# Side-chain changes in a minibinder against a bacterial SnoaL-like protein

The binder covered a surface of a bacterial SnoaL-like domain-containing protein formed by a helix and the neighbouring strands, rich in aromatic and aliphatic side chains. All structures and binding effects described here were computed, and none was tested by experiment.

Target sequence: MTDKLSDEQLAQLFAKQEITERLAAYCRAMDRIDLDLARSVFHPDAVLDYGAMFTGSTDEFAEFIGAVHPAFEGHVHHLGSIGINVHGDEAGSEAYVISRLRSRMDDGTFSDFVSYGRYVDEWQRRQGIWRISRRHYLHVLDETRPITAPAFPAGGSRDRNDPVYGALERPGKQNS

Starting binder, 71 residues: PEYEELLEELLKKVDDADSDQAADLMQELFRIYMKYATSPEDREEIKKYIQEMIRRLRRRNDKAFEAFALF

Structure prediction before any mutation:
């Protein structure tokens, strides 16, 4: 009896890890308004379905995010439970997400919209890379919270000057 | 520009829109953006209308507009 994983078990583990990191990259892209990173999560021909608020292509989604997200003070996406089934070069996933969006109000206070949702995604591996081919966002619960005075200023930035880009690229990116 | 009258009409409608109508108005505004935002100048101009519609919906405390921003 061998203690080693089979080629199929290894392929399953690598696919699930890549999909998980791609979902995290989506959240980073939204929080940093990084449209190139957002596009890279999806295949060019993907269909993104966020219900009545948006249905469209990868490029239309990136343009929508770029037009809308700068209107807000801040944004945080937290991934929760993730389930992934891999079948060859296709996969399905469900990821829970908590999104907190901060708006600056006319009177100088803030309002936080907190949303609990689910990403129900279809994936395809093309040319060795897993990307989303269909995104279905499902809203579950929400709340709005008035915020009078945050205790601390936000760290980092909502652009490519955020230190995460250095941290993620340094260990293995000697050619970039 | 050709889009200015269209955008001003959408902004006028948002003041009286219910939540479902507000969602439709934002989608229509985005379609105008995709159709007419072919230069950097037009992109920035139309984005101002998008930002103003968001601001008006926020002032009304309309929960439909908050869903626009979750993506």
């Amino acid at each position: 009896m061998t203690d080693k994983l089979s080629d199929e078990q290894l392929a399953q583990l690598f696919a699930k890890q890549e999909i998980t990191e791609r979902l995290a990259a989506y959240c980073r892209a939204m929080d940093r308004i990084d449209l190139d990173l957002a596009r890279s999560v999806f295949h060019p021909d993907a269909v993104l379905d966020y219900g009545a608020m948006f249905t469209g292509s990868t490029d239309e989604f990136a343009e929508f995010i770029g037009a809308v997200h700068p209107a807000f003070e801040g944004h945080v996406h937290h991934l929760g439970s993730i389930g992934i089934n891999v079948h060859g070069d296709e996969a399905g996933s469900e990821a829970y997400v908590i999104s907190r969006l901060r708006s600056r109000m006319d009177d100088g206070t803030f309002s936080d919209f907190v949303s609990y949702g689910r990403y129900v995604d279809e994936w395809q591996r093309r040319q060795g890379i897993w990307r989303i081919s269909r995104r279905h966002y499902l809203h579950v619960l929400d709340e709005t919270r008035p915020i009078t005075a945050p205790a601390f200023p936000a760290g980092g930035s909502r652009d490519r000057n955020d230190p995460v880009y250095g941290a993620l690229e340094r260990p293995g990116k000697q050619n970039s | 520009p050709e889009y200015e009258e269209l955008l001003e009409e959408l902004l006028k409608k948002v003041d009286d829109a219910d939540s479902d109508q507000a969602a439709d108005l934002m989608q229509e505004l985005f379609r105008i953006y995709m159709k007419y935002a072919t230069s950097p100048e037009d992109r920035e101009e139309i984005k101002k209308y998008i930002q103003e519609m968001i601001r008006r919906l926020r002032r009304r405390n309309d929960k439909a507009f908050e869903a626009f921003a979750l993506f």

Initially, binder helices 2 and 3 lay against the target helix spanning Glu60 to Ala71, while helix 4 and the terminal Phe71 reached the strands. Each step altered the template, meaning the best design up to that point.

## The target helix and adjoining strands

In step 1, F30Y in helix 2 was predicted to impair binding. Binder Phe30 had packed against target Phe54, Glu60, Glu63 and Phe64, whereas the tyrosine variant could not be placed reliably. The site may have lacked room or a partner for the hydroxyl.

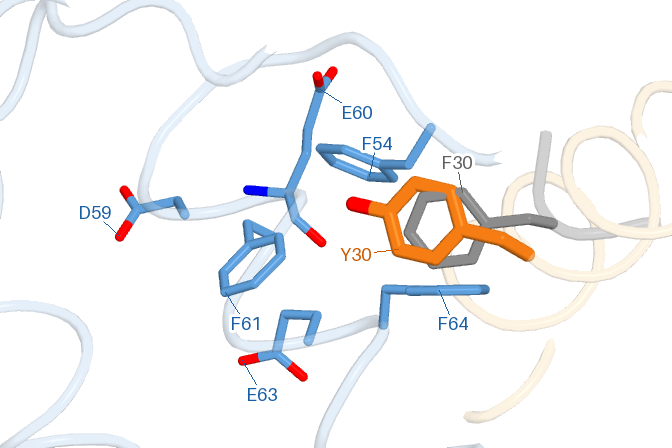
F30Y near target Phe54, Glu60, Glu63 and Phe64, with the old side chain gray, the new one orange and target residues blue. These views use one predicted model apiece and draw its polar contacts as dashes; the description keeps to bonds found in a majority of the models.

With E66K in helix 4 (step 2), the modelled complex seemed more tightly bound. Like the glutamate, the lysine lay against target Phe113, but it added a hydrogen bond to target Thr144, perhaps through its longer reach. Nearby contacts also shifted, with the backbone of binder Ala69 now bonding to target Ser99. The variant became the template.

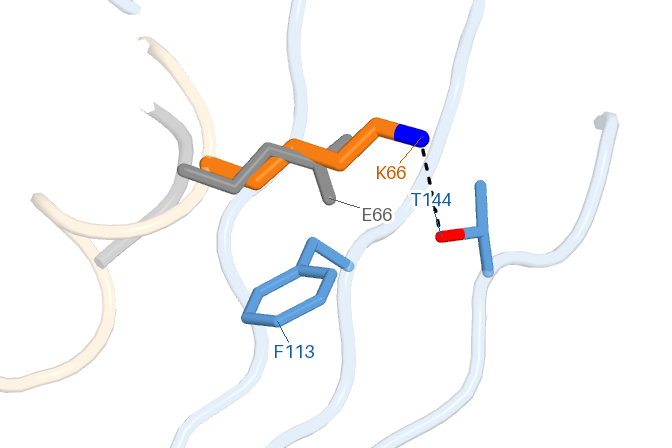
E66K beside target Phe113 and Thr144.

Given F68I in helix 4 (step 3), the variant was expected to bind about as well as the template. Isoleucine retained the phenylalanine's contacts with target Val68 and Phe72 but lost Met53 and Phe64. An aromatic ring appeared dispensable, although the change was not kept.

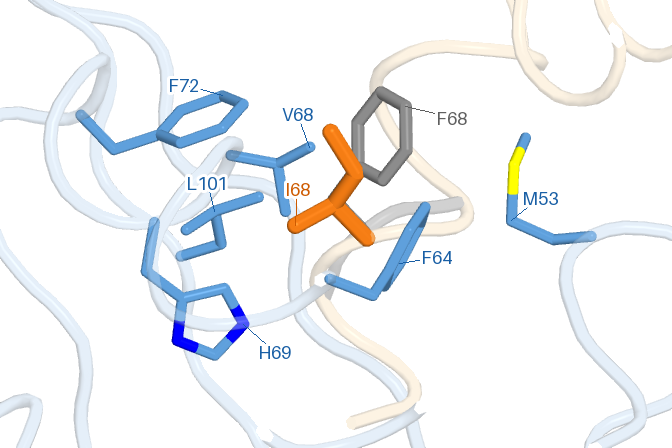
F68I among target Met53, Phe64, Val68 and Phe72.

The binder with N61L (step 4) was predicted to be far weaker than the template. Binder Asn61, in the loop before helix 4, had only grazed target Ser111, yet its replacement left no dependable binding pose. So slight a contact did not explain the loss, but asparagine may have supported the loop's shape.

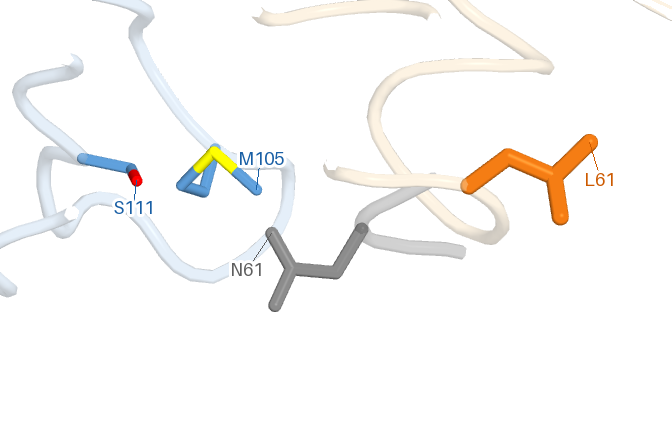
N61L, laid onto the earlier design's pose, near target Met105 and Ser111.

For Y33Q in helix 2 (step 5), predicted affinity was lower than the template's. Binder Tyr33 had both packed against and hydrogen-bonded to target Glu63. Glutamine merely brushed target Glu63, Phe64 and Ala67, suggesting that a flexible amide could not replace the ring.

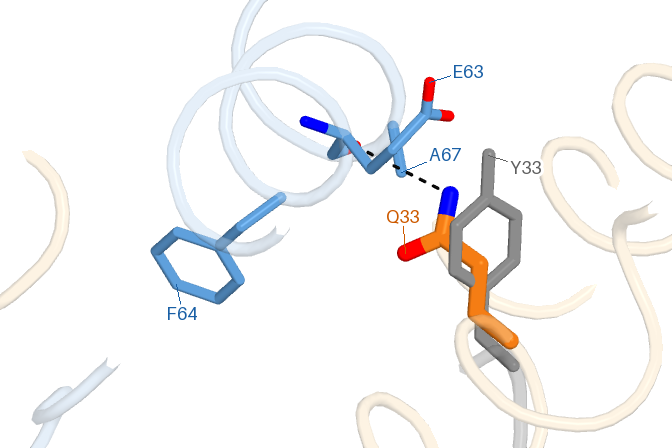
Y33Q near target Glu63, Phe64 and Ala67.

In step 6, A23L, K47R and L70F together were predicted to improve binding. Binder Leu23 in helix 2 packed against target Met53, which alanine had scarcely reached. Arg47 in helix 3 added target Gly66 to the existing Ala67 contact, and Phe70 in helix 4 added target Ser115 to Tyr137 and His139. Each larger side chain covered more surface, but none could be credited alone. All three were carried forward.

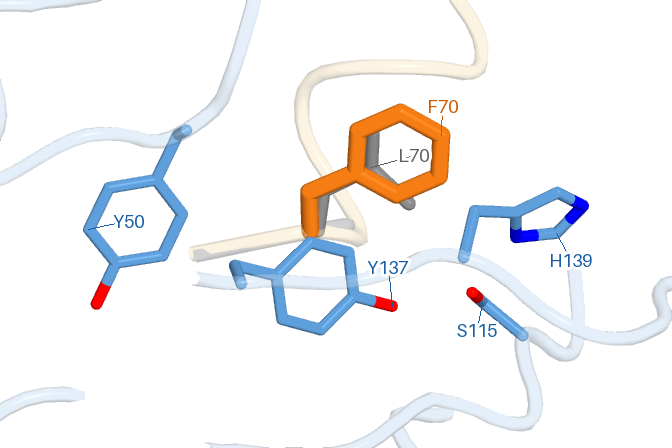
L70F beside target Tyr50, Ser115, Tyr137 and His139.

## The face and end of the target helix

With I54T in helix 3 (step 7), the modelled complex seemed more loosely bound. Isoleucine had spanned target Val68, Ala71 and Phe72, while threonine reached only Ala71. A smaller, polar side chain apparently suited this hydrophobic patch poorly.

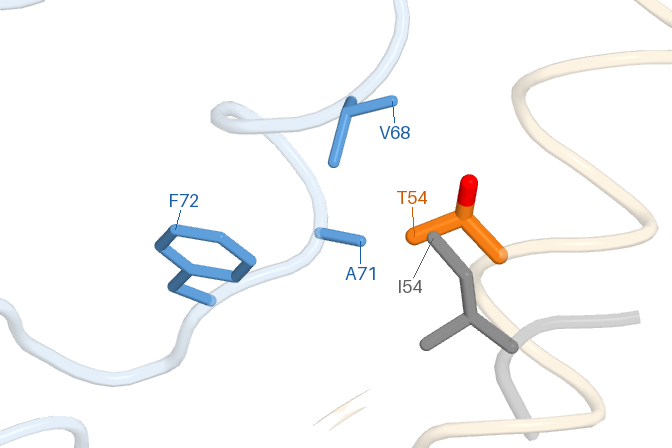
I54T against target Val68, Ala71 and Phe72.

Given F30N (step 8), binding was expected to fall short of the template's. Asparagine kept the contact with target Phe64 but lost Phe54 and Glu63. Taken with step 1, this suggested a need for a large side chain without a polar tip.

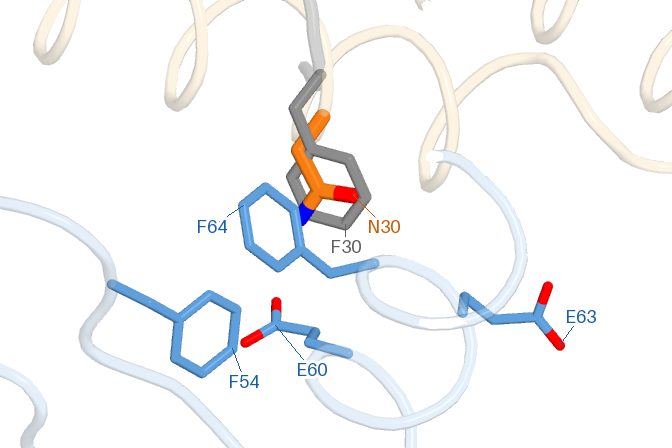
F30N near target Phe54, Glu60, Glu63 and Phe64.

The binder with Y33F (step 9) was predicted to be comparable to the template and was not adopted. Phenylalanine lost the hydrogen bond to target Glu63 and touched Glu63 and Ala67 only lightly. The hydroxyl thus seemed expendable, although the contacts did not show why phenylalanine fared better than glutamine.

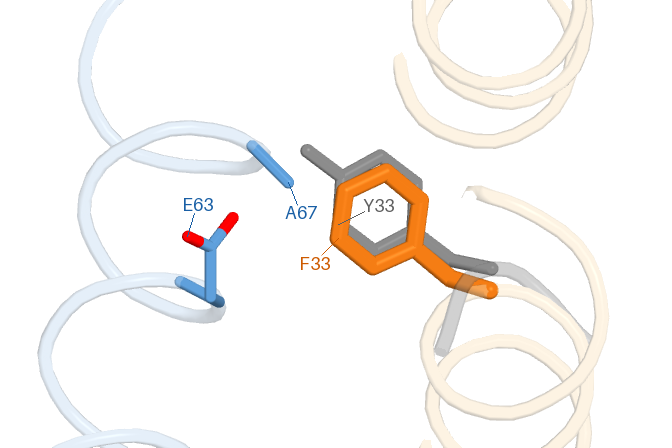
Y33F beside target Glu63 and Ala67.

For Y33K (step 10), predicted affinity was much lower. Lysine replaced tyrosine's hydrogen bond with a salt bridge to target Glu63 and packed against Ala67. However, binder Arg47 lost target Ala67, and binder Ile54 lost target Phe72. The charge pair apparently could not compensate for removing the ring.

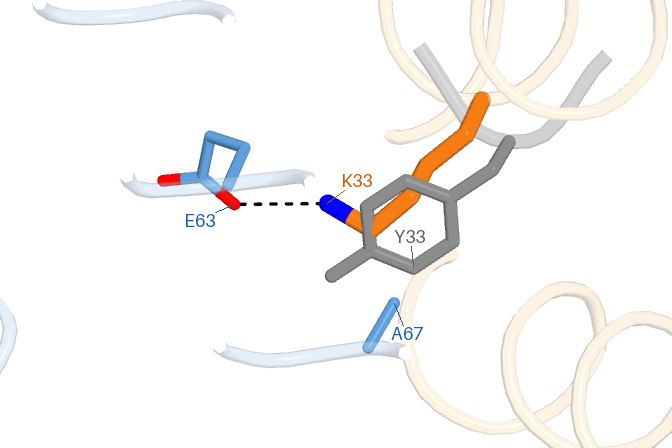
Y33K beside target Glu63 and Ala67.

## The strands and the rim of the helix

In step 11, R58S in helix 3 was predicted to improve binding. Arginine had packed against target Ser103 and Met105, bonded to the Arg104 backbone and formed a salt bridge with Asp106. Serine simply hydrogen-bonded to Ser103, but binder Gln51, Asn61 and Phe65 gained contacts with the target's Ala67 backbone, Ser111 and Leu101, respectively. Removing bulk may have let the binder settle more closely. This variant became the template.

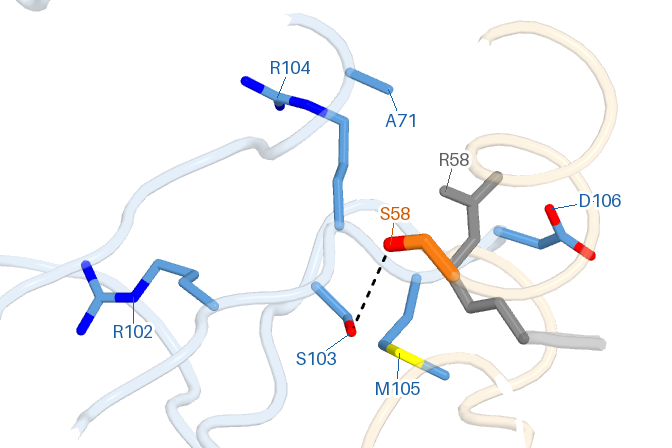
R58S near target Ser103, Arg104, Met105 and Asp106.

With R47H, I54V and F70L combined (step 12), the modelled complex seemed far more loosely bound. Histidine lost the contact with target Gly66 and the salt bridge that arginine by then made with target Glu63. Valine kept all of isoleucine's partners, while leucine held target Tyr137 but lost His139. Binder Ser58 also lost its hydrogen bond, and the cost could not be assigned to one change.

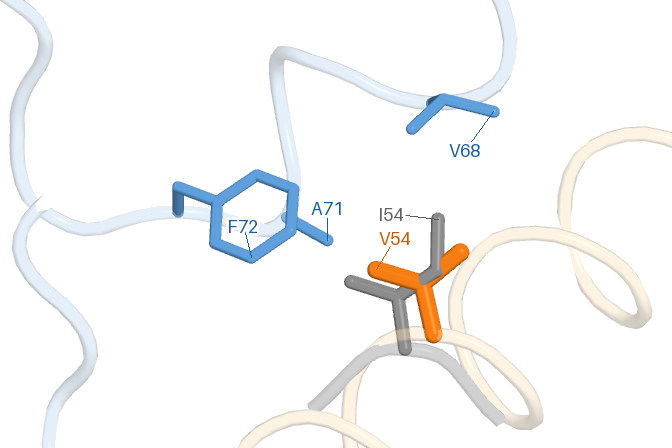
I54V against target Val68, Ala71 and Phe72.

Given F70Y (step 13), the variant was expected to fall well short of the template. The ring still packed against target Tyr137 and His139, but binder Ser58 lost its bond to target Ser103, and binder Phe65 lost target Leu101. Accommodating the hydroxyl may have shifted the binder along the strands.

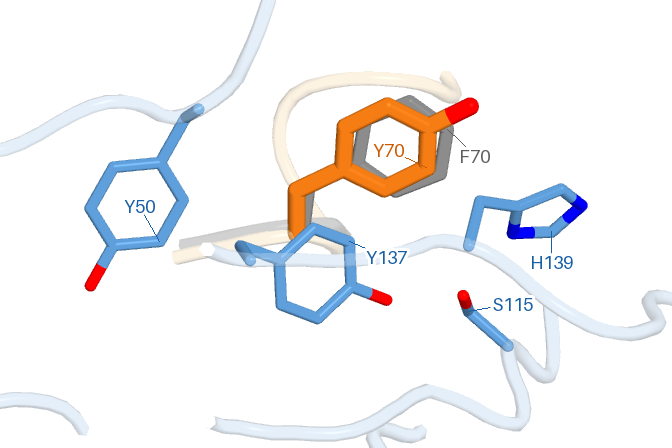
F70Y beside target Tyr50, Ser115, Tyr137 and His139.

The binder with Y33H (step 14) was predicted to be much weaker. Histidine preserved the hydrogen bond to target Glu63 but not the packing against Glu63 and Ala67. Across these substitutions, a six-membered aromatic ring seemed to matter more than a polar bond.

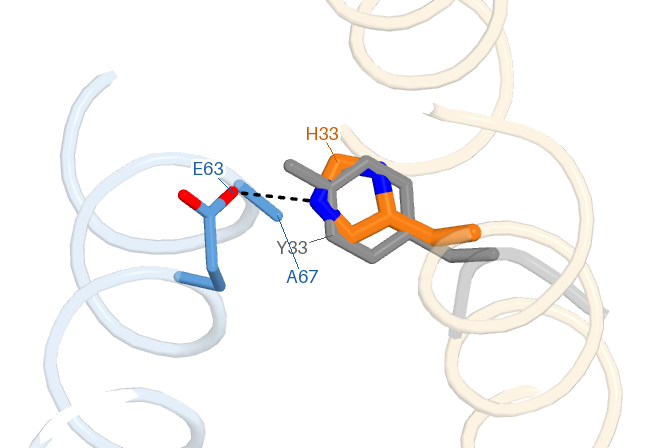
Y33H beside target Glu63 and Ala67.

For S58Y (step 15), predicted affinity was lower. Tyrosine traded serine's hydrogen bond for one to the target Ala71 backbone and packed against target Phe72, Ser103 and Arg104. Binder Asn61 and Phe65 lost the contacts gained in step 11, again suggesting that bulk here hindered the neighbours.

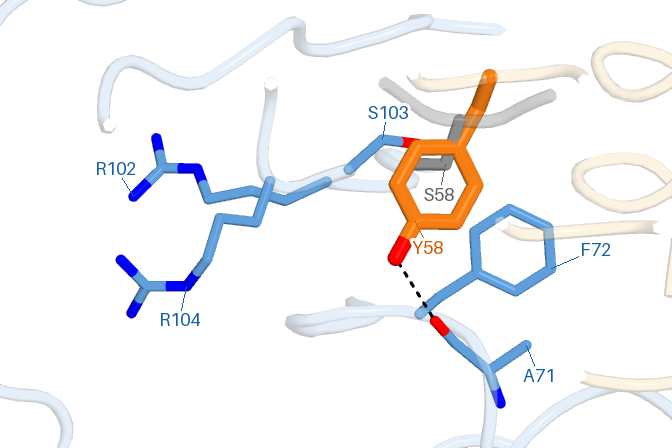
S58Y among target Ala71, Phe72, Ser103 and Arg104.

## The Glu63 edge, the hydrophobic patch and the periphery

In step 16, R47K was predicted to make little or no difference to binding, and arginine was retained. Lysine still packed against target Ala67 but lost Gly66 and the Glu63 salt bridge. Those interactions seemed to add little, hinting that the gain in step 6 arose from the other changes.

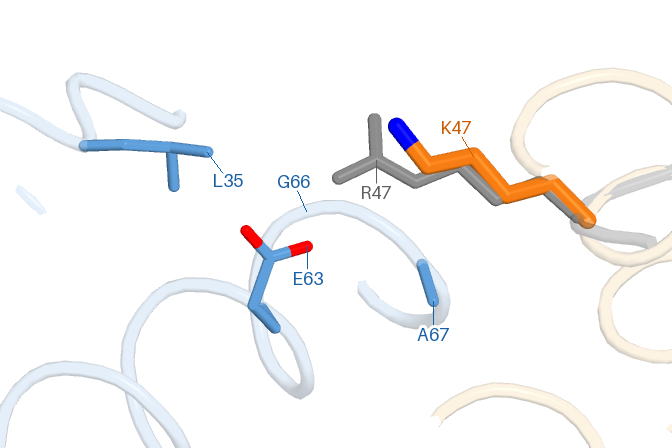
R47K near target Glu63, Gly66 and Ala67.

With F68L (step 17), the modelled complex seemed more tightly bound. Leucine contacted target Met53, Phe64, Val68 and Phe72, just as phenylalanine had, so the contacts alone did not explain the gain. It may have fitted more easily than the ring while reaching residues that isoleucine had missed. The change was carried forward.

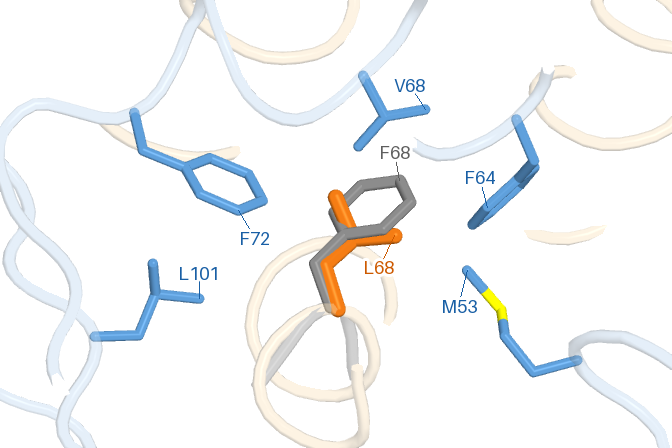
F68L among target Met53, Phe64, Val68 and Phe72.

Given D42E in helix 3 (step 18), the variant was expected to equal the template. Neither acidic side chain made lasting contact with the target, consistent with a position outside the interface. Aspartate was retained.

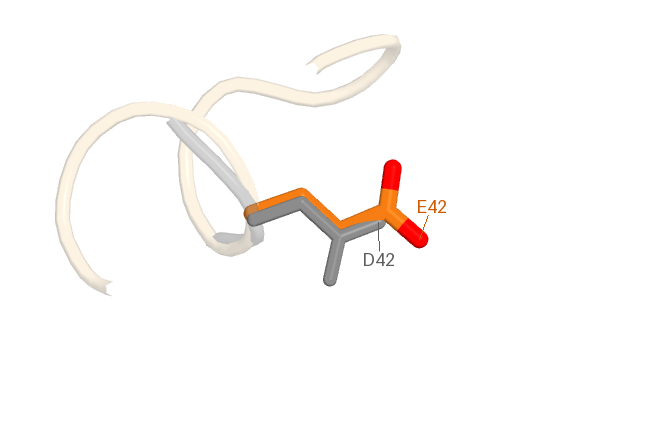
D42E, with no target residue close enough to be drawn.

## What the predictions favored at this interface

The best design came from step 17 and carried A23L, K47R, R58S, E66K, F68L and L70F. It was predicted to bind far better than the starting binder, with a confidently modelled interface.

Final binder: PEYEELLEELLKKVDDADSDQALDLMQELFRIYMKYATSPEDREEIRKYIQEMIRRLSRRNDKAFKALAFF

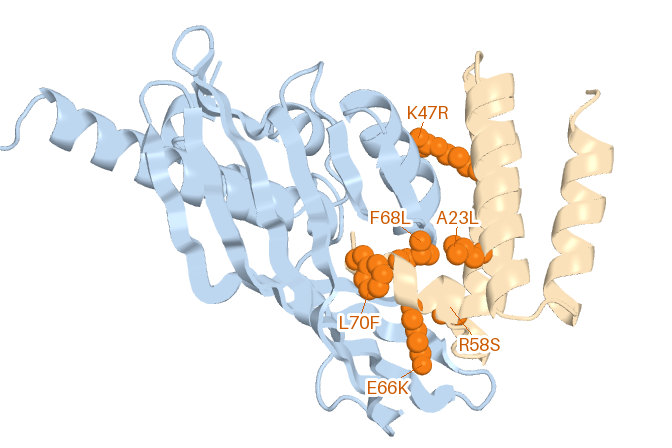
The final complex, with the target pale blue, the binder pale orange and side chains that differ from the start as orange spheres.

Along the target helix, the predictions favored phenylalanine at binder position 30, tyrosine or phenylalanine at 33, isoleucine over threonine at 54 and leucine at 68. These side chains covered target Glu63, Phe64, Ala67, Val68 and Phe72. Arginine and lysine served similarly at binder position 47. Binder Leu23 and Phe71 added packing on target Met53, with Phe71 also reaching target Tyr50 and Phe61, although Leu23 was never tested alone and Phe71 was never varied.

On the strands, the predictions favored a small serine at binder position 58 beside target Ser103, asparagine at 61 near Ser111, lysine at 66 reaching Thr144, and phenylalanine at 70 against Tyr137 and His139.

They disfavored a ring hydroxyl at binder positions 30 and 70, small polar residues at 30 and 54, glutamine, lysine or histidine at 33, bulk at 58 and leucine at 61. Overall, well-fitted nonpolar packing appeared to count for more than salt bridges or additional local contacts.